# An antibody Fv against a bacterial cold-shock protein

The target was a cold-shock protein from Pseudomonadota, one of a family of small proteins that bind single-stranded nucleic acids.

Target sequence: MTGTGTTKWYNMHKGIGFITHDGSKEDVIVRLATLHAAGLAQLAEGQRLEFEARMGSQGLEAIMVRPI

Starting Fv: VH: QVQLVQSGAEVKKPGASVKVSCKGSGYGFKLMFAHWVRQAPGQRLEWIGEILSFVRYTKYNQKFKGRVTLTVDISASTAYMELSSLRSEDTAVYYCAREKDLKSDYLEIWGQGTLVTVSS VL: DVVMTQSPLSLPVTPGEPASISCRSSQSLVDSNGNILLNWYLQKPGQSPQLLIYGASNRASGVPDRFSGSGSGTDFTLKISRVEAEDVGVYYCMQSLFYPPTFGQGTKVEIK

The site on the target comprised strand residues Lys8, Trp9, Tyr10, Asn11, Ile16, Phe18, Asp27, Ile29 and Arg31, and loop residues Met12, His13, Lys14, Gln42, Glu45 and Gln58. All structures and outcomes described here were predicted by a model, and none was measured experimentally.

Binder residues carry VH or VL and are numbered sequentially along each chain; residues without a chain label belong to the target. Each mutant was made from, and compared with, the best design so far, called the incumbent.

## CDR-H2 and the acidic residues facing His13 and Lys14

With VH L52T, R56Y and E99Y plus VL D31G, the binder was predicted to grip the target far worse than the starting design. VH Glu99 had formed a salt bridge with Lys14, VL Asp31 had hydrogen-bonded to His13, and VH Arg56 had lain against Gln58. The mutant had no reliable pose. Losing two acidic partners was a plausible cause, though no change was tested alone.

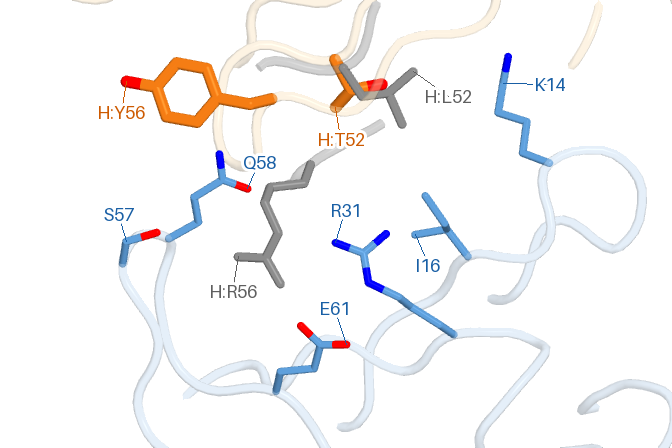
VH R56Y and L52T overlaid on the incumbent's pose near target Lys14, Ile16 and Gln58, with old side chains gray, new ones orange and target residues blue. Dashes in these pictures mark polar contacts in a single prediction; only those that persist from model to model count as bonds in the text.

The mutant with VH L52W, Y57N and E99K seemed, in the model, to bind far less strongly than the incumbent. It could not be placed with confidence. VH Tyr57 had covered Ile16, which a small polar asparagine would probably do poorly, and VH Lys99 put a like charge where Lys14 had found a partner.

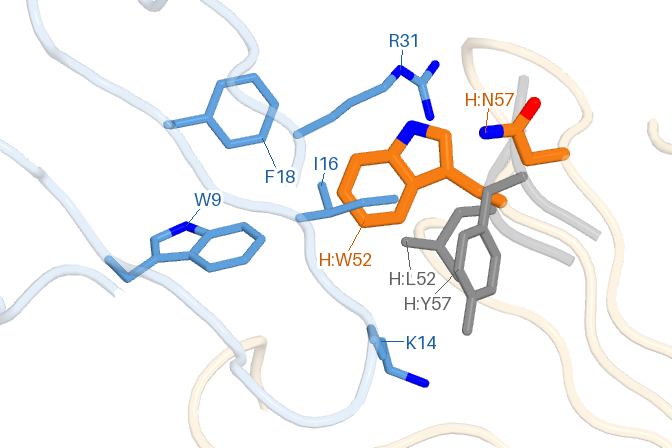
VH L52W and Y57N overlaid on the incumbent's pose, with target Trp9, Lys14, Ile16 and Phe18.

Next came VH S53Y and R56K with VL D31S. They hurt predicted binding badly and left the pose uncertain. VH Ser53 had made no lasting contact, whereas VH Arg56 had met Gln58 and VL Asp31 had met Met12 and His13. Added bulk in CDR-H2 or the missing VL carboxylate may have been responsible.

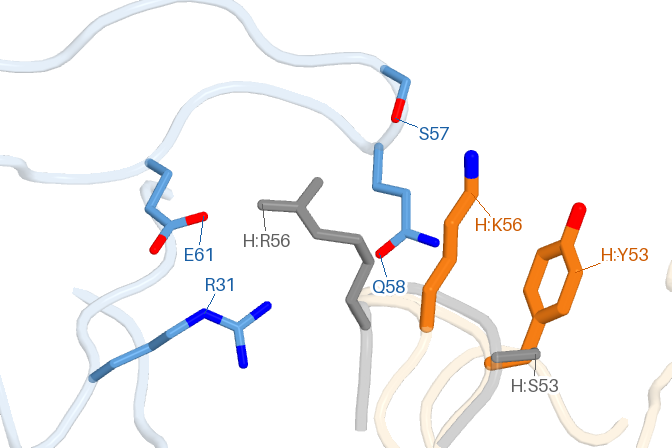
VH R56K and S53Y overlaid on the incumbent's pose, with target Arg31, Gln58 and Glu61.

## The Trp9 and Phe18 face and its surroundings

For the single change VH L102P, the computed verdict was stabilizing for binding, and this mutant became the incumbent. Proline kept both the packing against Trp9 and the backbone hydrogen bond to Asn11. Elsewhere, VH Leu31 gained contact with Lys8 and Phe18, and VH Leu52 with Phe18. Proline restricts the backbone, so it may have held CDR-H3 in a shape that let the neighbouring loops settle closer.

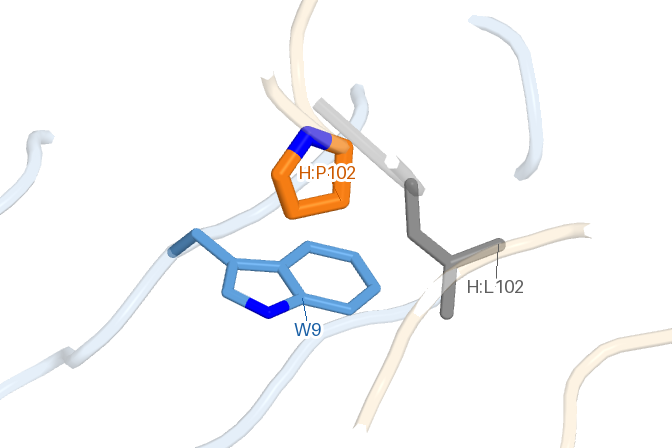
VH L102P beside target Trp9.

With VH L31I, L52F and V55I, the modelled grip became far worse. VH Ile31 lost Lys8 and Phe18, and VH Phe52 lay against Lys14 instead of Trp9 and Phe18. VH Ile55 kept Ile29 and reached Ile16 and Arg31, but left Phe18 and Gln58, while VH Phe33 came off Trp9 and Lys14. All three replacements were hydrophobic, which suggested that this face was sensitive to shape.

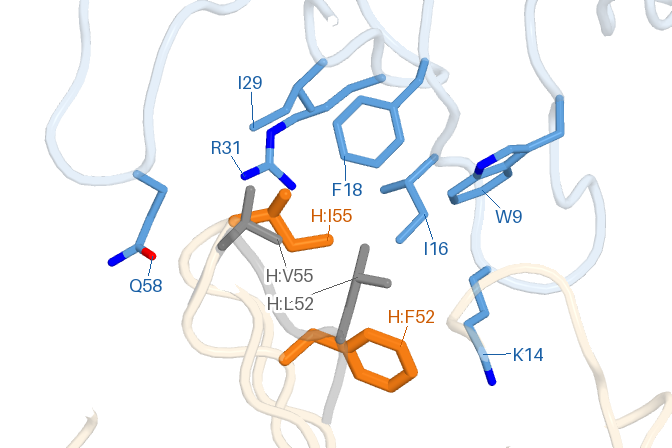
VH V55I and L52F among target Trp9, Lys14, Ile16, Phe18 and Ile29.

The mutant carrying VH E50R and F54L with VL L37D and Y99N appeared, by prediction, to bind less strongly than the incumbent. Lys14 lost its salt bridge from VH Glu50 and its hydrogen bond from VL Tyr99, and VH Leu54 did not maintain contact with Phe18. New bonds from VL Asp37 to His13 and from VH Asp105 to Lys14 apparently failed to compensate.

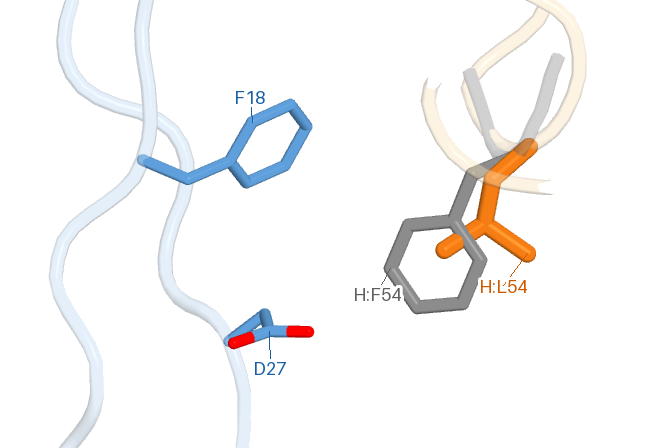
VH F54L with target Phe18 and Asp27.

Another mutant combined VH F54K, V55A and G at the next position through R56G. The three changes helped predicted binding and were carried forward. VH Lys54 still rested on Phe18, as lysine's long aliphatic stem allows. VH Ala55 gave up Phe18 and Gln58 but kept Ile29 and added a backbone hydrogen bond to Arg31, while VH Gly56 retained the backbone bond to Gln58. VH Asp105 also gained a salt bridge with Lys14. Smaller side chains may have let the loop backbone approach more closely.

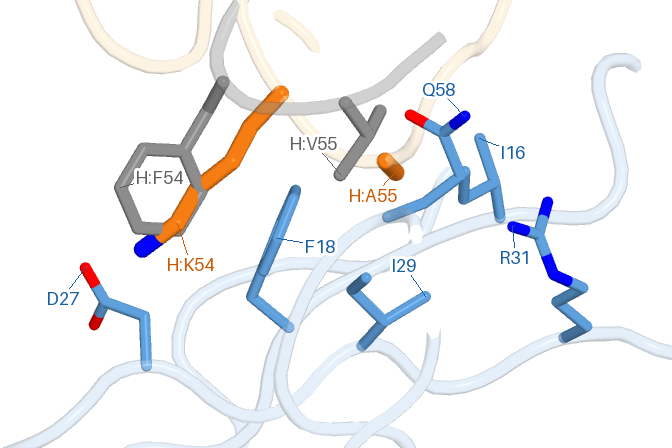
VH V55A and F54K with target Phe18, Asp27, Ile29 and Arg31.

## The region from Asn11 to Lys14

For VH L31G, M32I and D105N with VL L97M, the predicted verdict was stabilizing, and all four entered the incumbent. VL Met97 lay against His13, which leucine had only grazed, and VL Asp31 gained contact with Met12. VH Asn105 kept the Asn11 hydrogen bond and His13 packing, but lost the polar bonds to His13 and Lys14. VH Gly31 left Lys8 and Phe18, VH Ile32 stayed off the target, and two CDR-H3 backbone bonds to Asn11 disappeared. Better packing around His13 may have outweighed these losses, but the contacts did not clearly explain the gain.

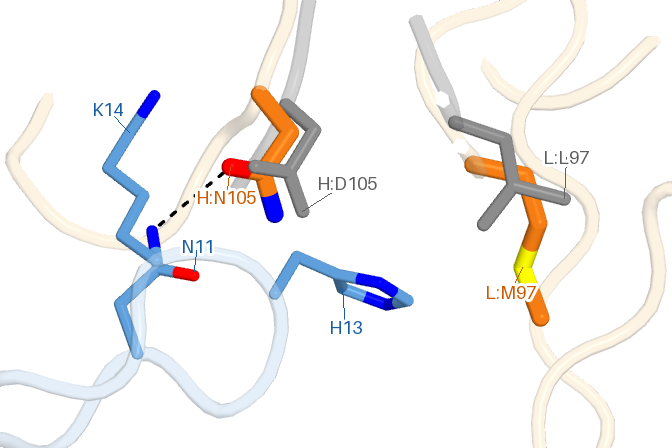
VH D105N and VL L97M around target Asn11, His13 and Lys14.

With VH K59Y, the binder was expected to grip the target worse. VH Lys59 had only brushed Lys14, the tyrosine made no stable contact, and VH Glu50 gained packing against Lys14. These small shifts did not account for the decline.

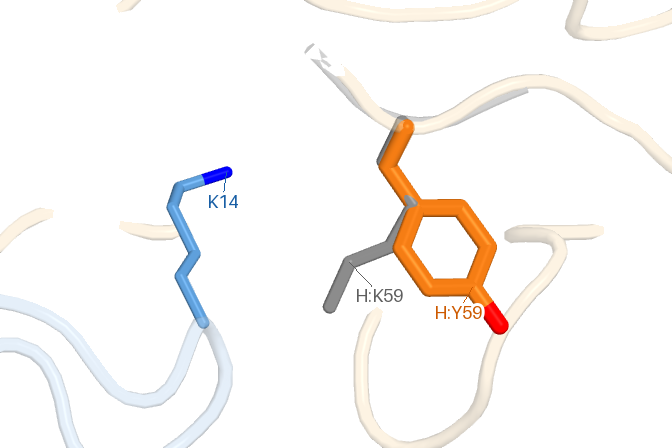
VH K59Y near target Lys14.

The mutant with VH N105I and VL D31E, M97T and Y99P was computed to bind less strongly than the incumbent. VH Ile105 could not supply the side-chain hydrogen bond to Asn11. VL Glu31 still bonded to His13 but no longer packed against it or Met12. VL Thr97 and VL Pro99 made no lasting contact, and VL Asn33 lost its bond to Gln42, suggesting a looser fit around this loop.

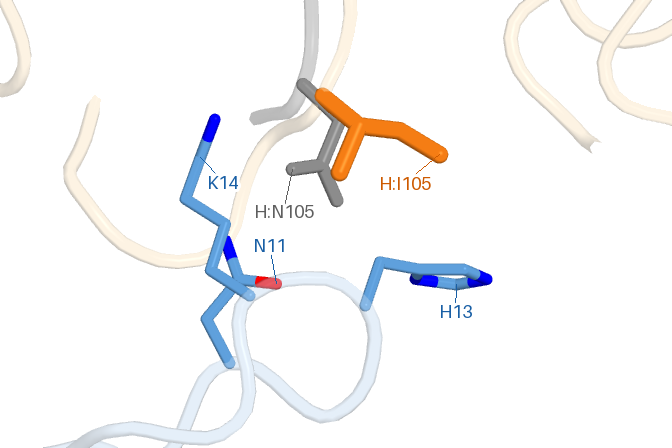
VH N105I with target Asn11, His13 and Lys14.

Then came VL Y99F. It left predicted binding about the same, and the incumbent stayed. Tyrosine had skimmed His13 and Lys14, whereas phenylalanine rested against Lys14. The hydroxyl therefore seemed dispensable in this background.

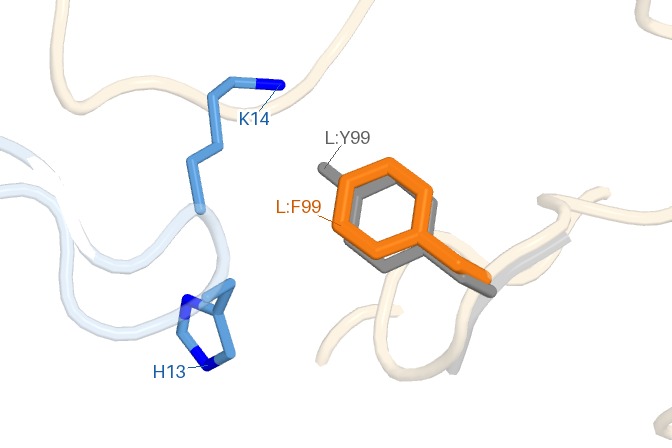
VL Y99F beside target His13 and Lys14.

## The heavy-chain loops over Trp9, Ile16 and Ile29

For VH F33Y and Y57W with VL D31I and S32K, the modelled verdict was strongly destabilizing. No dependable pose emerged. VH Phe33 had touched Trp9 and, together with VH Tyr57, had covered Lys14 and Ile16. Enlarging both may have crowded that patch, while VL Ile31 could not reproduce the aspartate's hydrogen bond to His13.

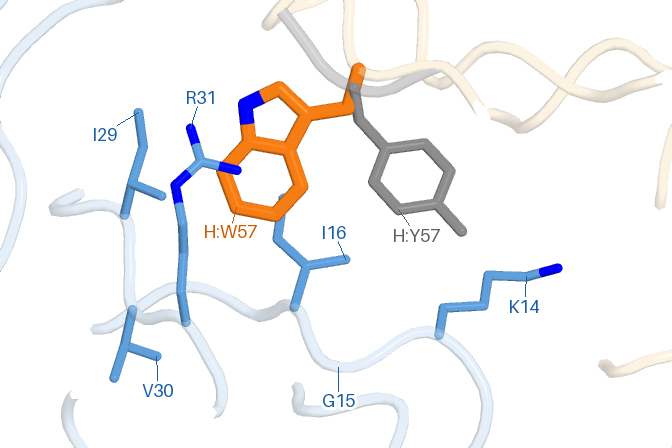
VH Y57W overlaid on the incumbent's pose, with target Lys14, Ile16 and Ile29.

With VH Y57I, P102W and N105D plus VL L37S, the predicted grip was far worse. The pose was again uncertain. Each replaced residue had been in contact: VH Tyr57 with Lys14 and Ile16, VH Pro102 with Trp9 and Asn11, VH Asn105 with Asn11 and His13, and VL Leu37 with His13. The loss could not be assigned to any one change.

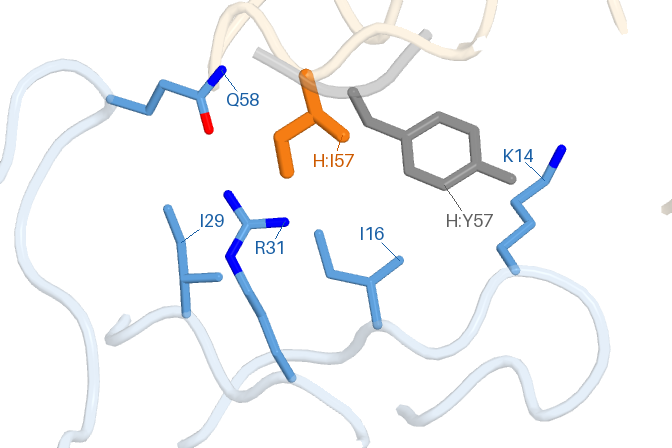
VH Y57I with target Lys14, Ile16 and Ile29.

The VH P102F mutant seemed, in the model, to bind far less strongly than the incumbent. Phenylalanine kept the Trp9 packing and Asn11 backbone bond, and only the contact of VH Lys103 with Trp9 disappeared. That was little to explain so large a drop. Since proline had also outperformed leucine, its compactness or rigidity probably mattered.

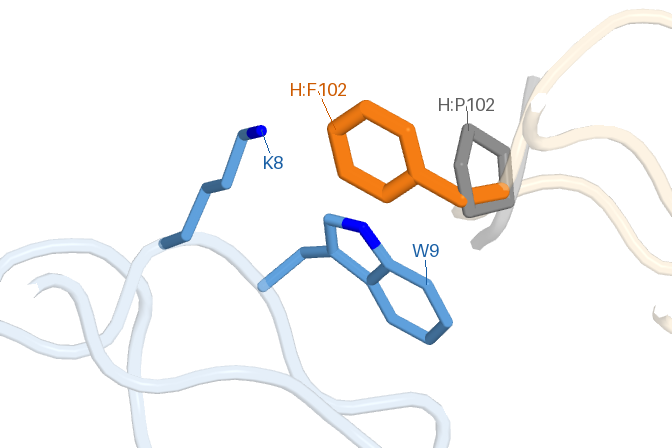
VH P102F beside target Lys8 and Trp9.

A further mutant combined VH A55V, G56R and N105I with VL M97L. These changes, three of which restored starting residues, greatly hurt predicted binding. VH Val55 regained Phe18 but lost the backbone bond to Arg31, and VH Arg56 again lay against Gln58. VH Ile105 lost the Asn11 bond, VL Leu97 hardly reached His13, and VL Asp31 stopped packing against Met12 and His13. Recovered CDR-H3 backbone bonds to Asn11 apparently did not offset this.

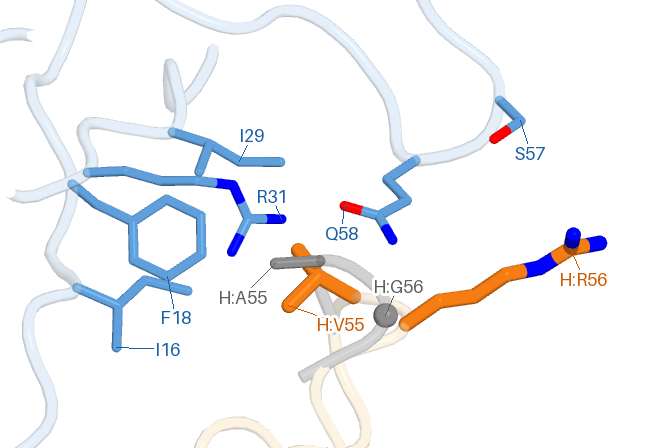
VH A55V and G56R with target Phe18, Ile29, Arg31 and Gln58.

## The whole interface

The best design carried VH L31G, M32I, F54K, V55A, R56G, L102P and D105N with VL L97M. It was predicted to bind far better than the start, and its interface was modelled with confidence.

Best design: VH: QVQLVQSGAEVKKPGASVKVSCKGSGYGFKGIFAHWVRQAPGQRLEWIGEILSKAGYTKYNQKFKGRVTLTVDISASTAYMELSSLRSEDTAVYYCAREKDPKSNYLEIWGQGTLVTVSS VL: DVVMTQSPLSLPVTPGEPASISCRSSQSLVDSNGNILLNWYLQKPGQSPQLLIYGASNRASGVPDRFSGSGSGTDFTLKISRVEAEDVGVYYCMQSMFYPPTFGQGTKVEIK

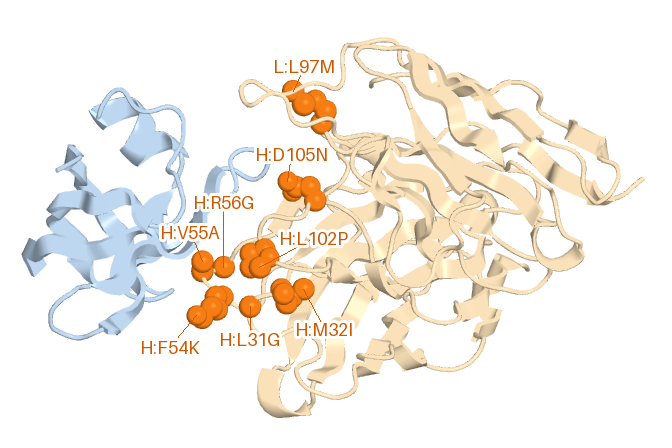
The whole final complex, with the target pale blue, the binder pale orange and side chains that differ from the start as orange spheres.

On the target's hydrophobic face, the predictions favored proline at VH 102 against Trp9, the preference best supported by single changes. Around it they favored keeping VH Phe33 and VH Tyr57 over Lys14 and Ile16, and VH Leu52 against Trp9 and Phe18. At the CDR-H2 tip they favored small residues at VH 55 and 56, bonding through the backbone to Arg31 and Gln58. Beside these, VH Lys54 lay on Phe18 and formed a salt bridge with Asp27 in the best design, despite the nearby positive charge of Lys8.

Around the polar loop, the predictions favored acidic VH Glu50 and VH Glu99 for Lys14, a hydrogen-bonding side chain at VH 105 for Asn11, and VL Asp31 with hydrophobic VL Leu37 and VL Met97 around His13. They disfavored aromatic residues at VH 102 or VH 52, tyrosine at VH 59, positive charges in place of the partners of Lys14, and replacement of VH Tyr57 or VL Asp31. Most of these preferences came from combined changes, so they were less certain for any one position.